# Minibinder variants against a SnoaL-like domain-containing protein

Target, a SnoaL-like domain-containing protein: MGYPRSMTEQTPLTCVLGFVRAIEAGGGAAEVDGFLAEDFTLVEAPHVLAPEGTRRTRDQVLAGAEQSRQVVSNQRFDVRRTTCEGNRVVLEVDWSATLLMNLRYWDAGDTIRARTTSVFEVREGRITSQDSYDCYFTGDEDDADEVQPAAE

Starting binder, 92 residues: NFTDFDFDDIKSLSSTQLKKSDDDDDDDDDEEYLVQYQTLSGELGSLLIRMKGGNSSITKSTSSGTTKSKVSKKEAEKLLDRIYAFMMAVFL

The site combined a helical stretch of the target, from Asp59 to Val71, with a largely hydrophobic surface including Leu49, Trp95, Leu103, Ile112 and Tyr136. Binder residues 7, 8, 10 and 13 made backbone hydrogen bonds to target Gln60 and Gln67, while the binder's helix and tail, from Asp81 to Leu92, supplied most of the packing.

No binder was made or assayed; all structures and binding effects were computed.

## 1. Positions 10 and 81

Given aspartate in place of Ile10 and asparagine in place of Asp81, the variant was expected to bind far more weakly than the starting design. Ile10 had hydrogen-bonded through its backbone to target Gln60, and Asp81 had formed a salt bridge with target Arg104, which neutral asparagine cannot do. No reliable pose emerged, leaving the cause uncertain.

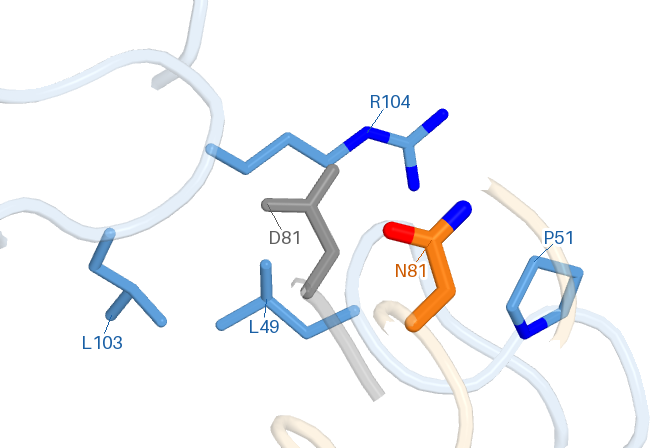
Asparagine (orange) in place of Asp81 (gray), with target Leu49, Leu103 and Arg104 (blue). Only one of the repeated predictions is pictured each time, with dashes for its possible hydrogen bonds; the discussion ignores those that don't recur across predictions.

## 2. Positions 13 and 87

Once it carried histidine in place of Leu13 and isoleucine in place of Met87, the binder was predicted to bind more loosely. Leu13 had made a backbone hydrogen bond to target Gln67, and Met87 had lain against target Gln67, Gln70 and Val71. Branched isoleucine might lack methionine's reach, but the pose was too uncertain to tell.

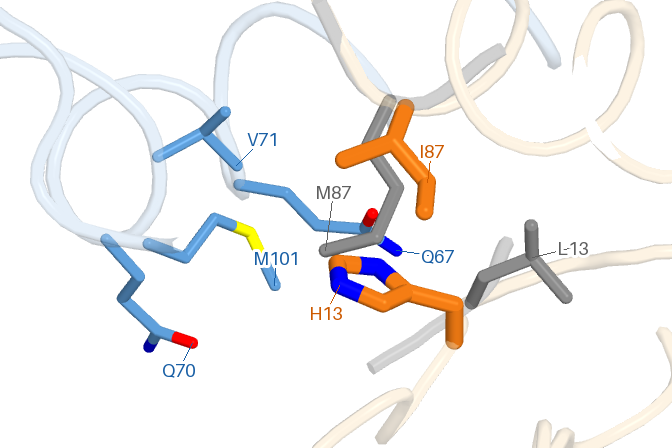
Isoleucine in place of Met87 and histidine in place of Leu13, with target Gln67, Gln70 and Val71.

## 3. Positions 88 and 90

Tyrosine in place of Met88, with alanine in place of Val90, was expected to weaken binding. Met88 had nestled among target Leu49, Val71, Val72, Leu103, Ile112 and Tyr136, and Val90 against target Gly64. A rigid ring may not have fitted where methionine could bend, though no dependable pose supported this.

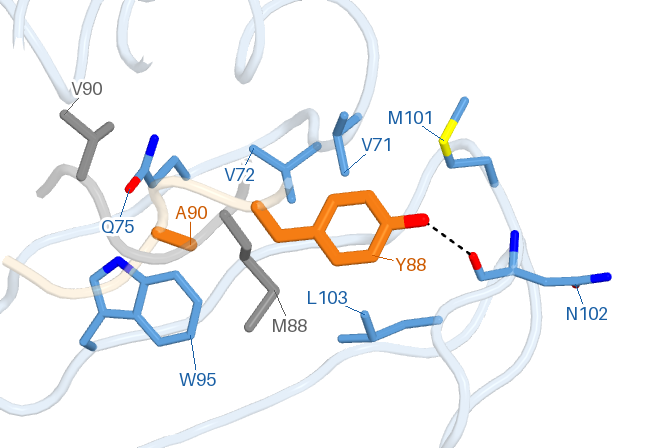
Tyrosine in place of Met88 and alanine in place of Val90, with target Val71, Val72 and Trp95.

## 4. Positions 8 and 84

With asparagine in place of Asp8 and isoleucine in place of Tyr84, predicted binding was likely stronger, making this the best design so far. Ile84 covered target Met101 and Leu103 as tyrosine had, while Asn8 only grazed target Gln60, losing a backbone hydrogen bond. These contacts did not explain the gain.

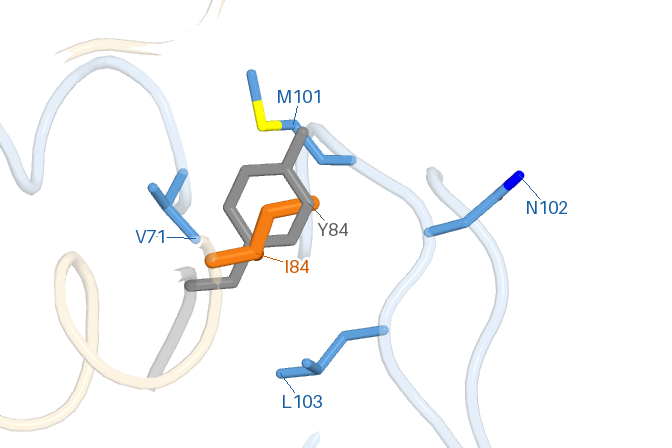
Isoleucine in place of Tyr84, with target Met101 and Leu103.

## 5. Positions 10 and 82

For leucine in place of Ile10 and alanine in place of Arg82, the model expected binding to fall. Leu10 kept the backbone hydrogen bond to target Gln60. Arg82 had only brushed target Arg104, alanine made no lasting contact, and binder Ile84 gained target Val71, so the cause was unclear.

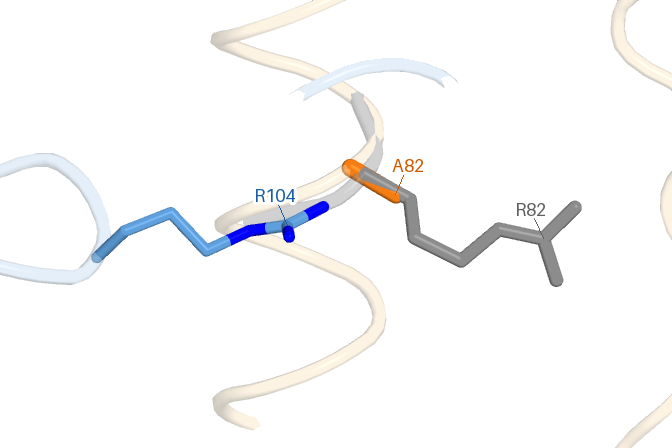
Alanine in place of Arg82, with target Arg104.

## 6. Positions 84 and 91

Our calculations indicated that methionine in place of Ile84 and serine in place of Phe91 disfavored complex formation. Met84 kept target Met101 and Leu103. Phe91 had pressed against target Ile23 and Ser68, whereas small, polar serine only skimmed Ile23 and Gln75, probably leaving hydrophobic surface uncovered.

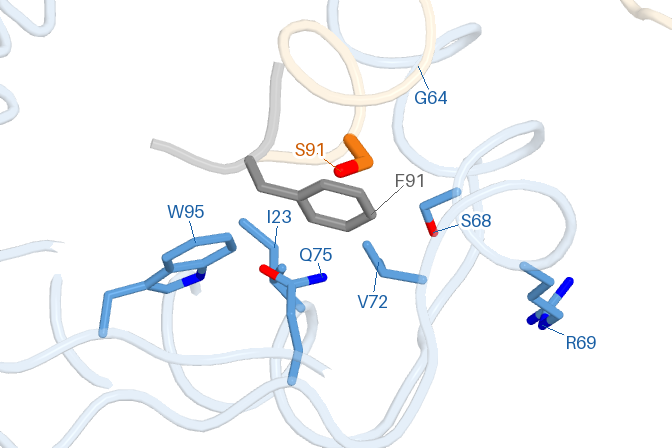
Serine in place of Phe91, with target Ile23, Ser68 and Gln75.

## 7. Positions 11 and 85

Given arginine in place of Lys11 and methionine in place of Ala85, the variant was expected to bind less well than the best design so far. Arg11 turned a glancing contact into a salt bridge with target Asp59, and Met85 reached beyond target Leu49 to Tyr136. The added contacts did not account for the loss.

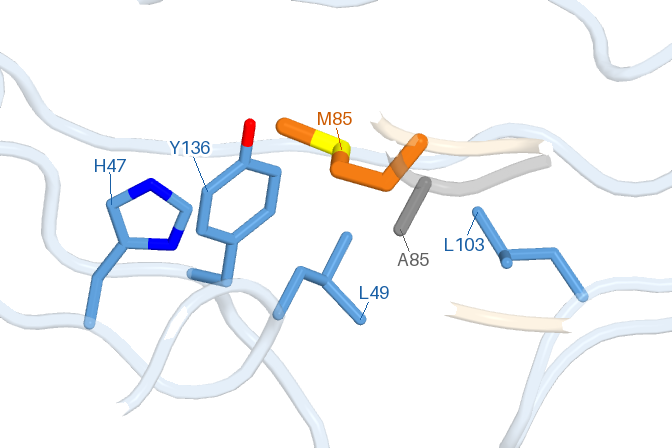
Methionine in place of Ala85, with target Leu49 and Tyr136.

## 8. Positions 12 and 91

Once it carried threonine in place of Ser12 and proline in place of Phe91, the binder was predicted to bind more tightly, and both substitutions were kept. Thr12 settled against target Gln67, which serine had hardly reached. Position 91 exchanged target Ile23 and Ser68 for Trp95, Thr116 and Tyr136, perhaps because proline's compact ring stiffened the tail and suited aromatic faces. Binder Asn8, Arg82 and Met88 gained contacts with target Gln60, Thr54 and Trp95, respectively.

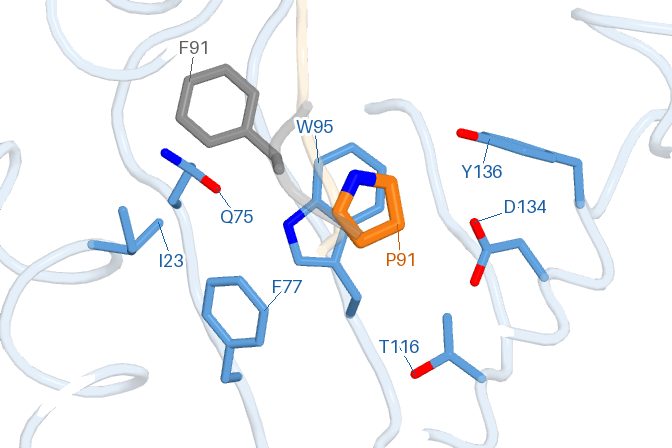
Proline in place of Phe91, with target Ile23, Trp95, Thr116 and Tyr136.

## 9. Positions 24 and 88

Glutamate in place of Asp24, with leucine in place of Met88, was expected to weaken binding greatly. Neither residue at 24 made steady contact. Leu88 kept target Val71, Val72 and Trp95 but lost Leu103, Ile112 and Tyr136, suggesting that a shorter, branched chain could not span the pocket. Binder Arg82 also lost target Ala50 and Thr54.

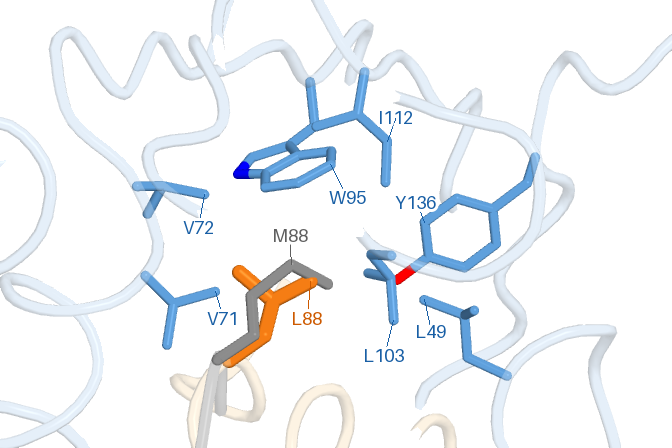
Leucine in place of Met88, with target Val71, Trp95, Leu103, Ile112 and Tyr136.

## 10. Positions 81 and 91

With phenylalanine in place of Asp81 and arginine in place of Pro91, predicted binding was likely much weaker. Phe81 spread beyond target Arg104 to Leu49, Leu103 and Trp106. Arg91 lost target Thr116 but formed a salt bridge with Asp134 and a hydrogen bond to Tyr136. Burying that charge may have been costly, and binder Arg82 and Phe86 lost hydrogen bonds to target Thr54 and Arg56.

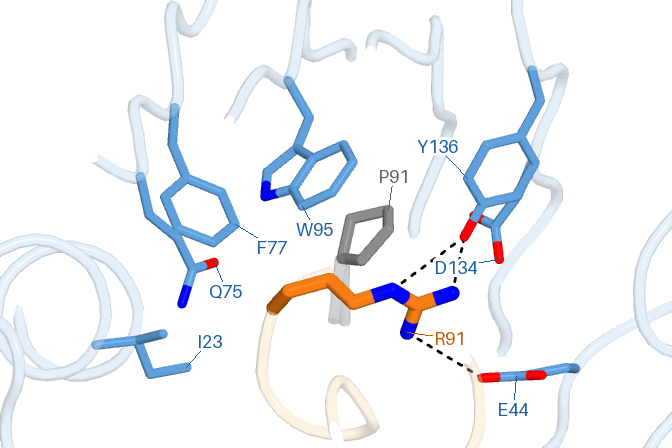
Arginine in place of Pro91, with target Trp95, Asp134 and Tyr136.

## 11. Positions 88 and 91

For leucine in place of Met88 and phenylalanine in place of Pro91, the model expected binding to fall sharply. Leu88 retained only target Val72 and Trp95. Phe91 left target Trp95, Thr116 and Tyr136 for a patch including Ile23, Val61 and Gly64, apparently a poor exchange when the pocket around 88 was also underfilled.

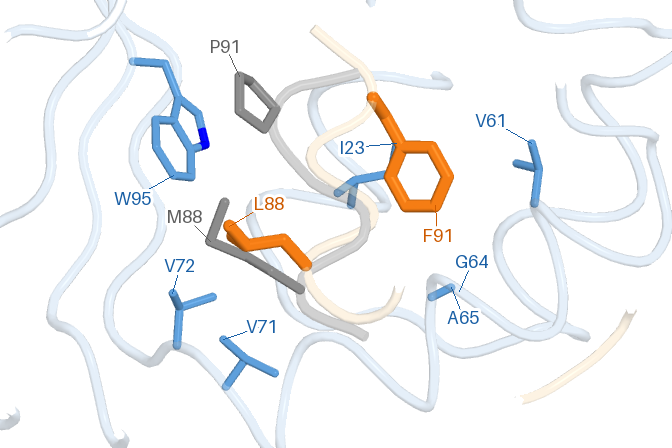
Leucine in place of Met88 and phenylalanine in place of Pro91, with target Ile23, Val61, Val72 and Trp95.

## 12. Positions 84 and 91

Our calculations indicated that lysine in place of Ile84 and phenylalanine in place of Pro91 disfavored complex formation. Lys84 preserved the packing on target Met101 and Leu103 and hydrogen-bonded to the Asn102 backbone. Phe91 again left target Trp95 for Ile23 and Val61, while binder Leu92 lost target Phe19 and Ile23, suggesting that the ring displaced its neighbor.

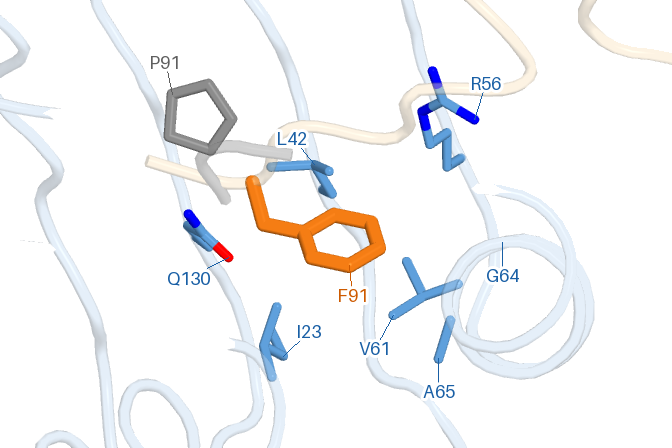
Phenylalanine in place of Pro91, with target Ile23 and Val61 and the old binder laid onto the new pose.

## 13. Positions 11 and 13

Given leucine in place of Lys11 and isoleucine in place of Leu13, the variant was expected to bind better, and it became the best design so far. Leu11 rested against target Asp59 and Ala63, which lysine had only grazed, plausibly because a nonpolar chain suited Ala63's methyl group. Ile13 kept the backbone hydrogen bond to target Gln67. Neither substitution was tried alone.

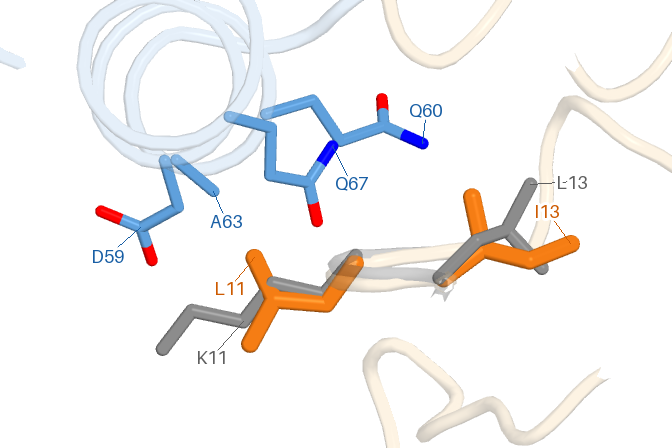
Leucine in place of Lys11 and isoleucine in place of Leu13, with target Asp59, Ala63 and Gln67.

## 14. Positions 82 and 89

Once it carried glutamate in place of Arg82 and valine in place of Ala89, the binder was predicted to bind far more loosely. Reversing the charge removed packing on target Ala50, a salt bridge with Glu52 and a hydrogen bond to Thr54, a likely source of the loss. Bulkier Val89 left target Gly64 for His47, Leu49 and Arg56.

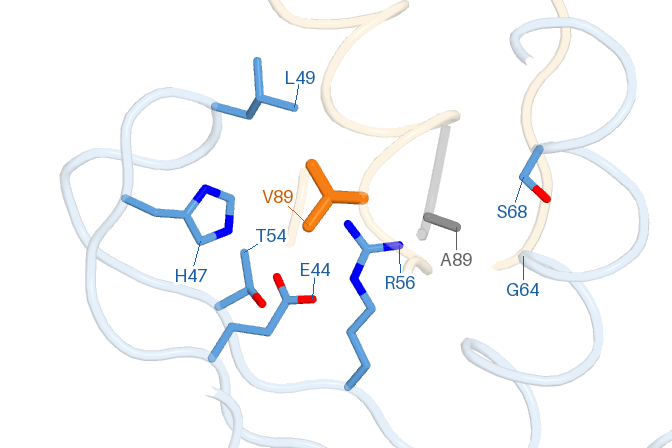
Valine in place of Ala89, with target His47, Leu49, Arg56 and Gly64.

## 15. Positions 8 and 91

Aspartate in place of Asn8, with phenylalanine in place of Pro91, was expected to weaken binding. Asp8 kept the hydrogen bonds to target Arg55 and Gln60. Phe91 retained target Phe77 but traded Trp95 and Thr116 for Ile23, Ser68 and Gln75. Binder Ala89 and Val90 lost their previous partners, pointing to a rearranged tail as the likelier cause.

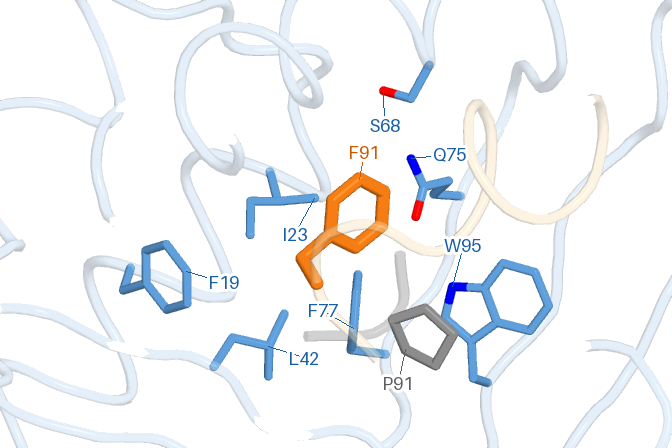
Phenylalanine in place of Pro91, with target Ile23, Phe77 and Trp95 and the old binder laid onto the new pose.

## 16. Positions 83 and 88

With serine in place of Ile83 and leucine in place of Met88, predicted binding was likely much weaker. Position 83 had no steady contact either way. Leu88 held target Leu103 and Ile112 but lost Val71, Val72, Trp95 and Tyr136, again covering only part of the pocket. Binder Arg82 also lost target Glu52 and Thr54.

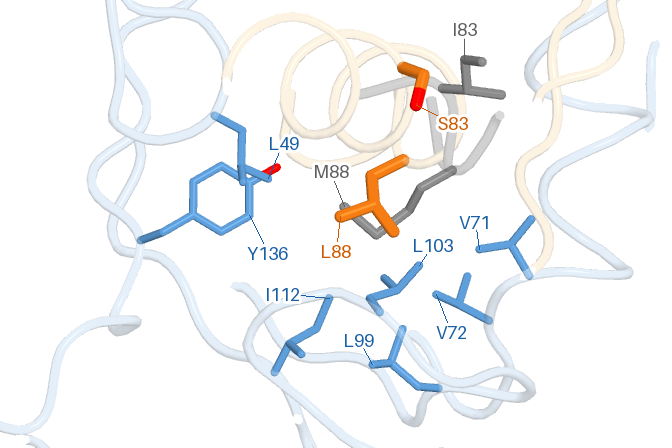
Leucine in place of Met88 and serine in place of Ile83, with target Val71, Leu103 and Ile112.

## 17. Positions 88 and 89

For leucine in place of Met88 and glycine in place of Ala89, the model expected binding to fall. The pose shifted, and Leu88 kept only target Ile112. Gly89 exchanged packing on target Gly64 for a backbone hydrogen bond to Arg56, which apparently did not offset the lost hydrophobic contact.

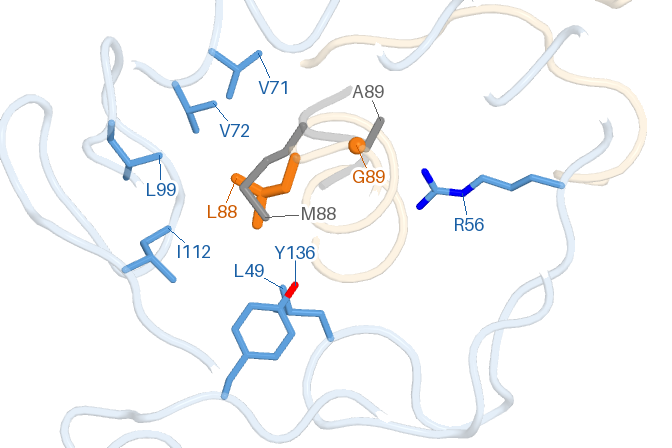
Leucine in place of Met88 and glycine in place of Ala89, with target Arg56 and Ile112.

## 18. Positions 85 and 88

Our calculations indicated that tyrosine in place of Ala85 and leucine in place of Met88 strongly disfavored complex formation. Tyr85 reached past target Leu49 to Ala50 and hydrogen-bonded to Glu44 and His47. Leu88 again lost target Leu103, Ile112 and Tyr136, which may have outweighed those additions.

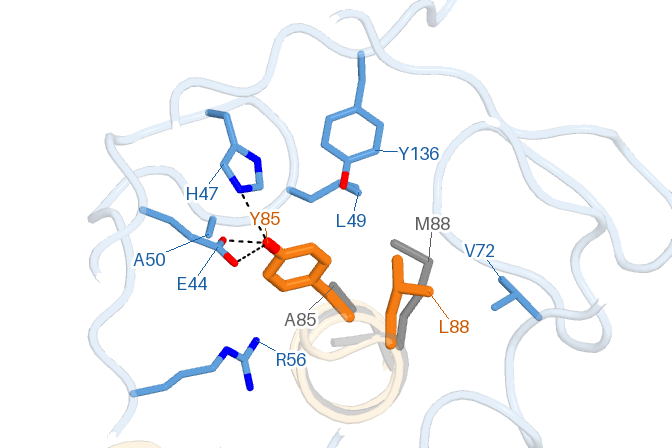
Leucine in place of Met88 and tyrosine in place of Ala85, with target Glu44, His47, Leu49 and Tyr136.

## The final design

Variant 13 was the overall best, carrying Asn8, Leu11, Thr12, Ile13, Ile84 and Pro91. It was predicted to bind far better than the starting design, with a confidently modelled interface.

Final binder: NFTDFDFNDILTISSTQLKKSDDDDDDDDDEEYLVQYQTLSGELGSLLIRMKGGNSSITKSTSSGTTKSKVSKKEAEKLLDRIIAFMMAVPL

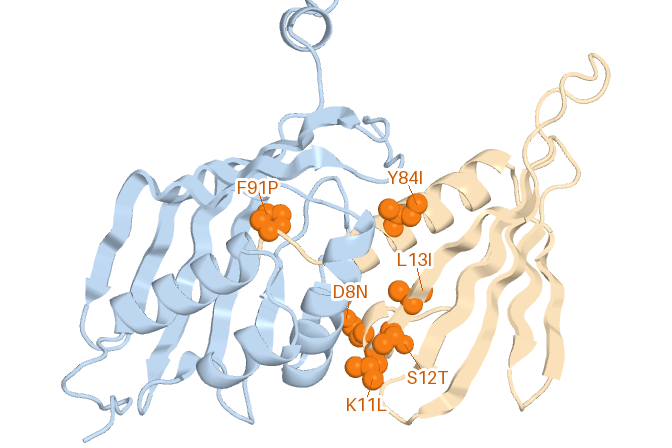
The final complex, with the target pale blue, the binder pale orange and side chains differing from the start as orange spheres.

## What the predictions favored

Every substitution came in a pair, so these preferences were inferred. The predictions favored long, flexible methionine at binder position 88, spanning target Val71, Val72, Trp95, Leu103, Ile112 and Tyr136. At 91 they favored compact proline against target Phe77, Trp95 and Thr116, and at 82 positively charged arginine beside target Glu52 and Thr54.

Aliphatic side chains suited binder position 84, against target Met101 and Leu103, and position 11, against target Ala63. The best design also kept small alanines at 85 and 89, aspartate at 81 beside target Arg104, and backbone hydrogen bonds from 8, 10, 13, 86 and 92 to target Gln60, Gln67, Arg56 and Gln130.

The changes to avoid were leucine or tyrosine at 88, serine, arginine or a return to phenylalanine at 91, a negative charge at 82, and extra bulk at 85 or 89. New salt bridges and hydrogen bonds did not by themselves ensure better predicted binding.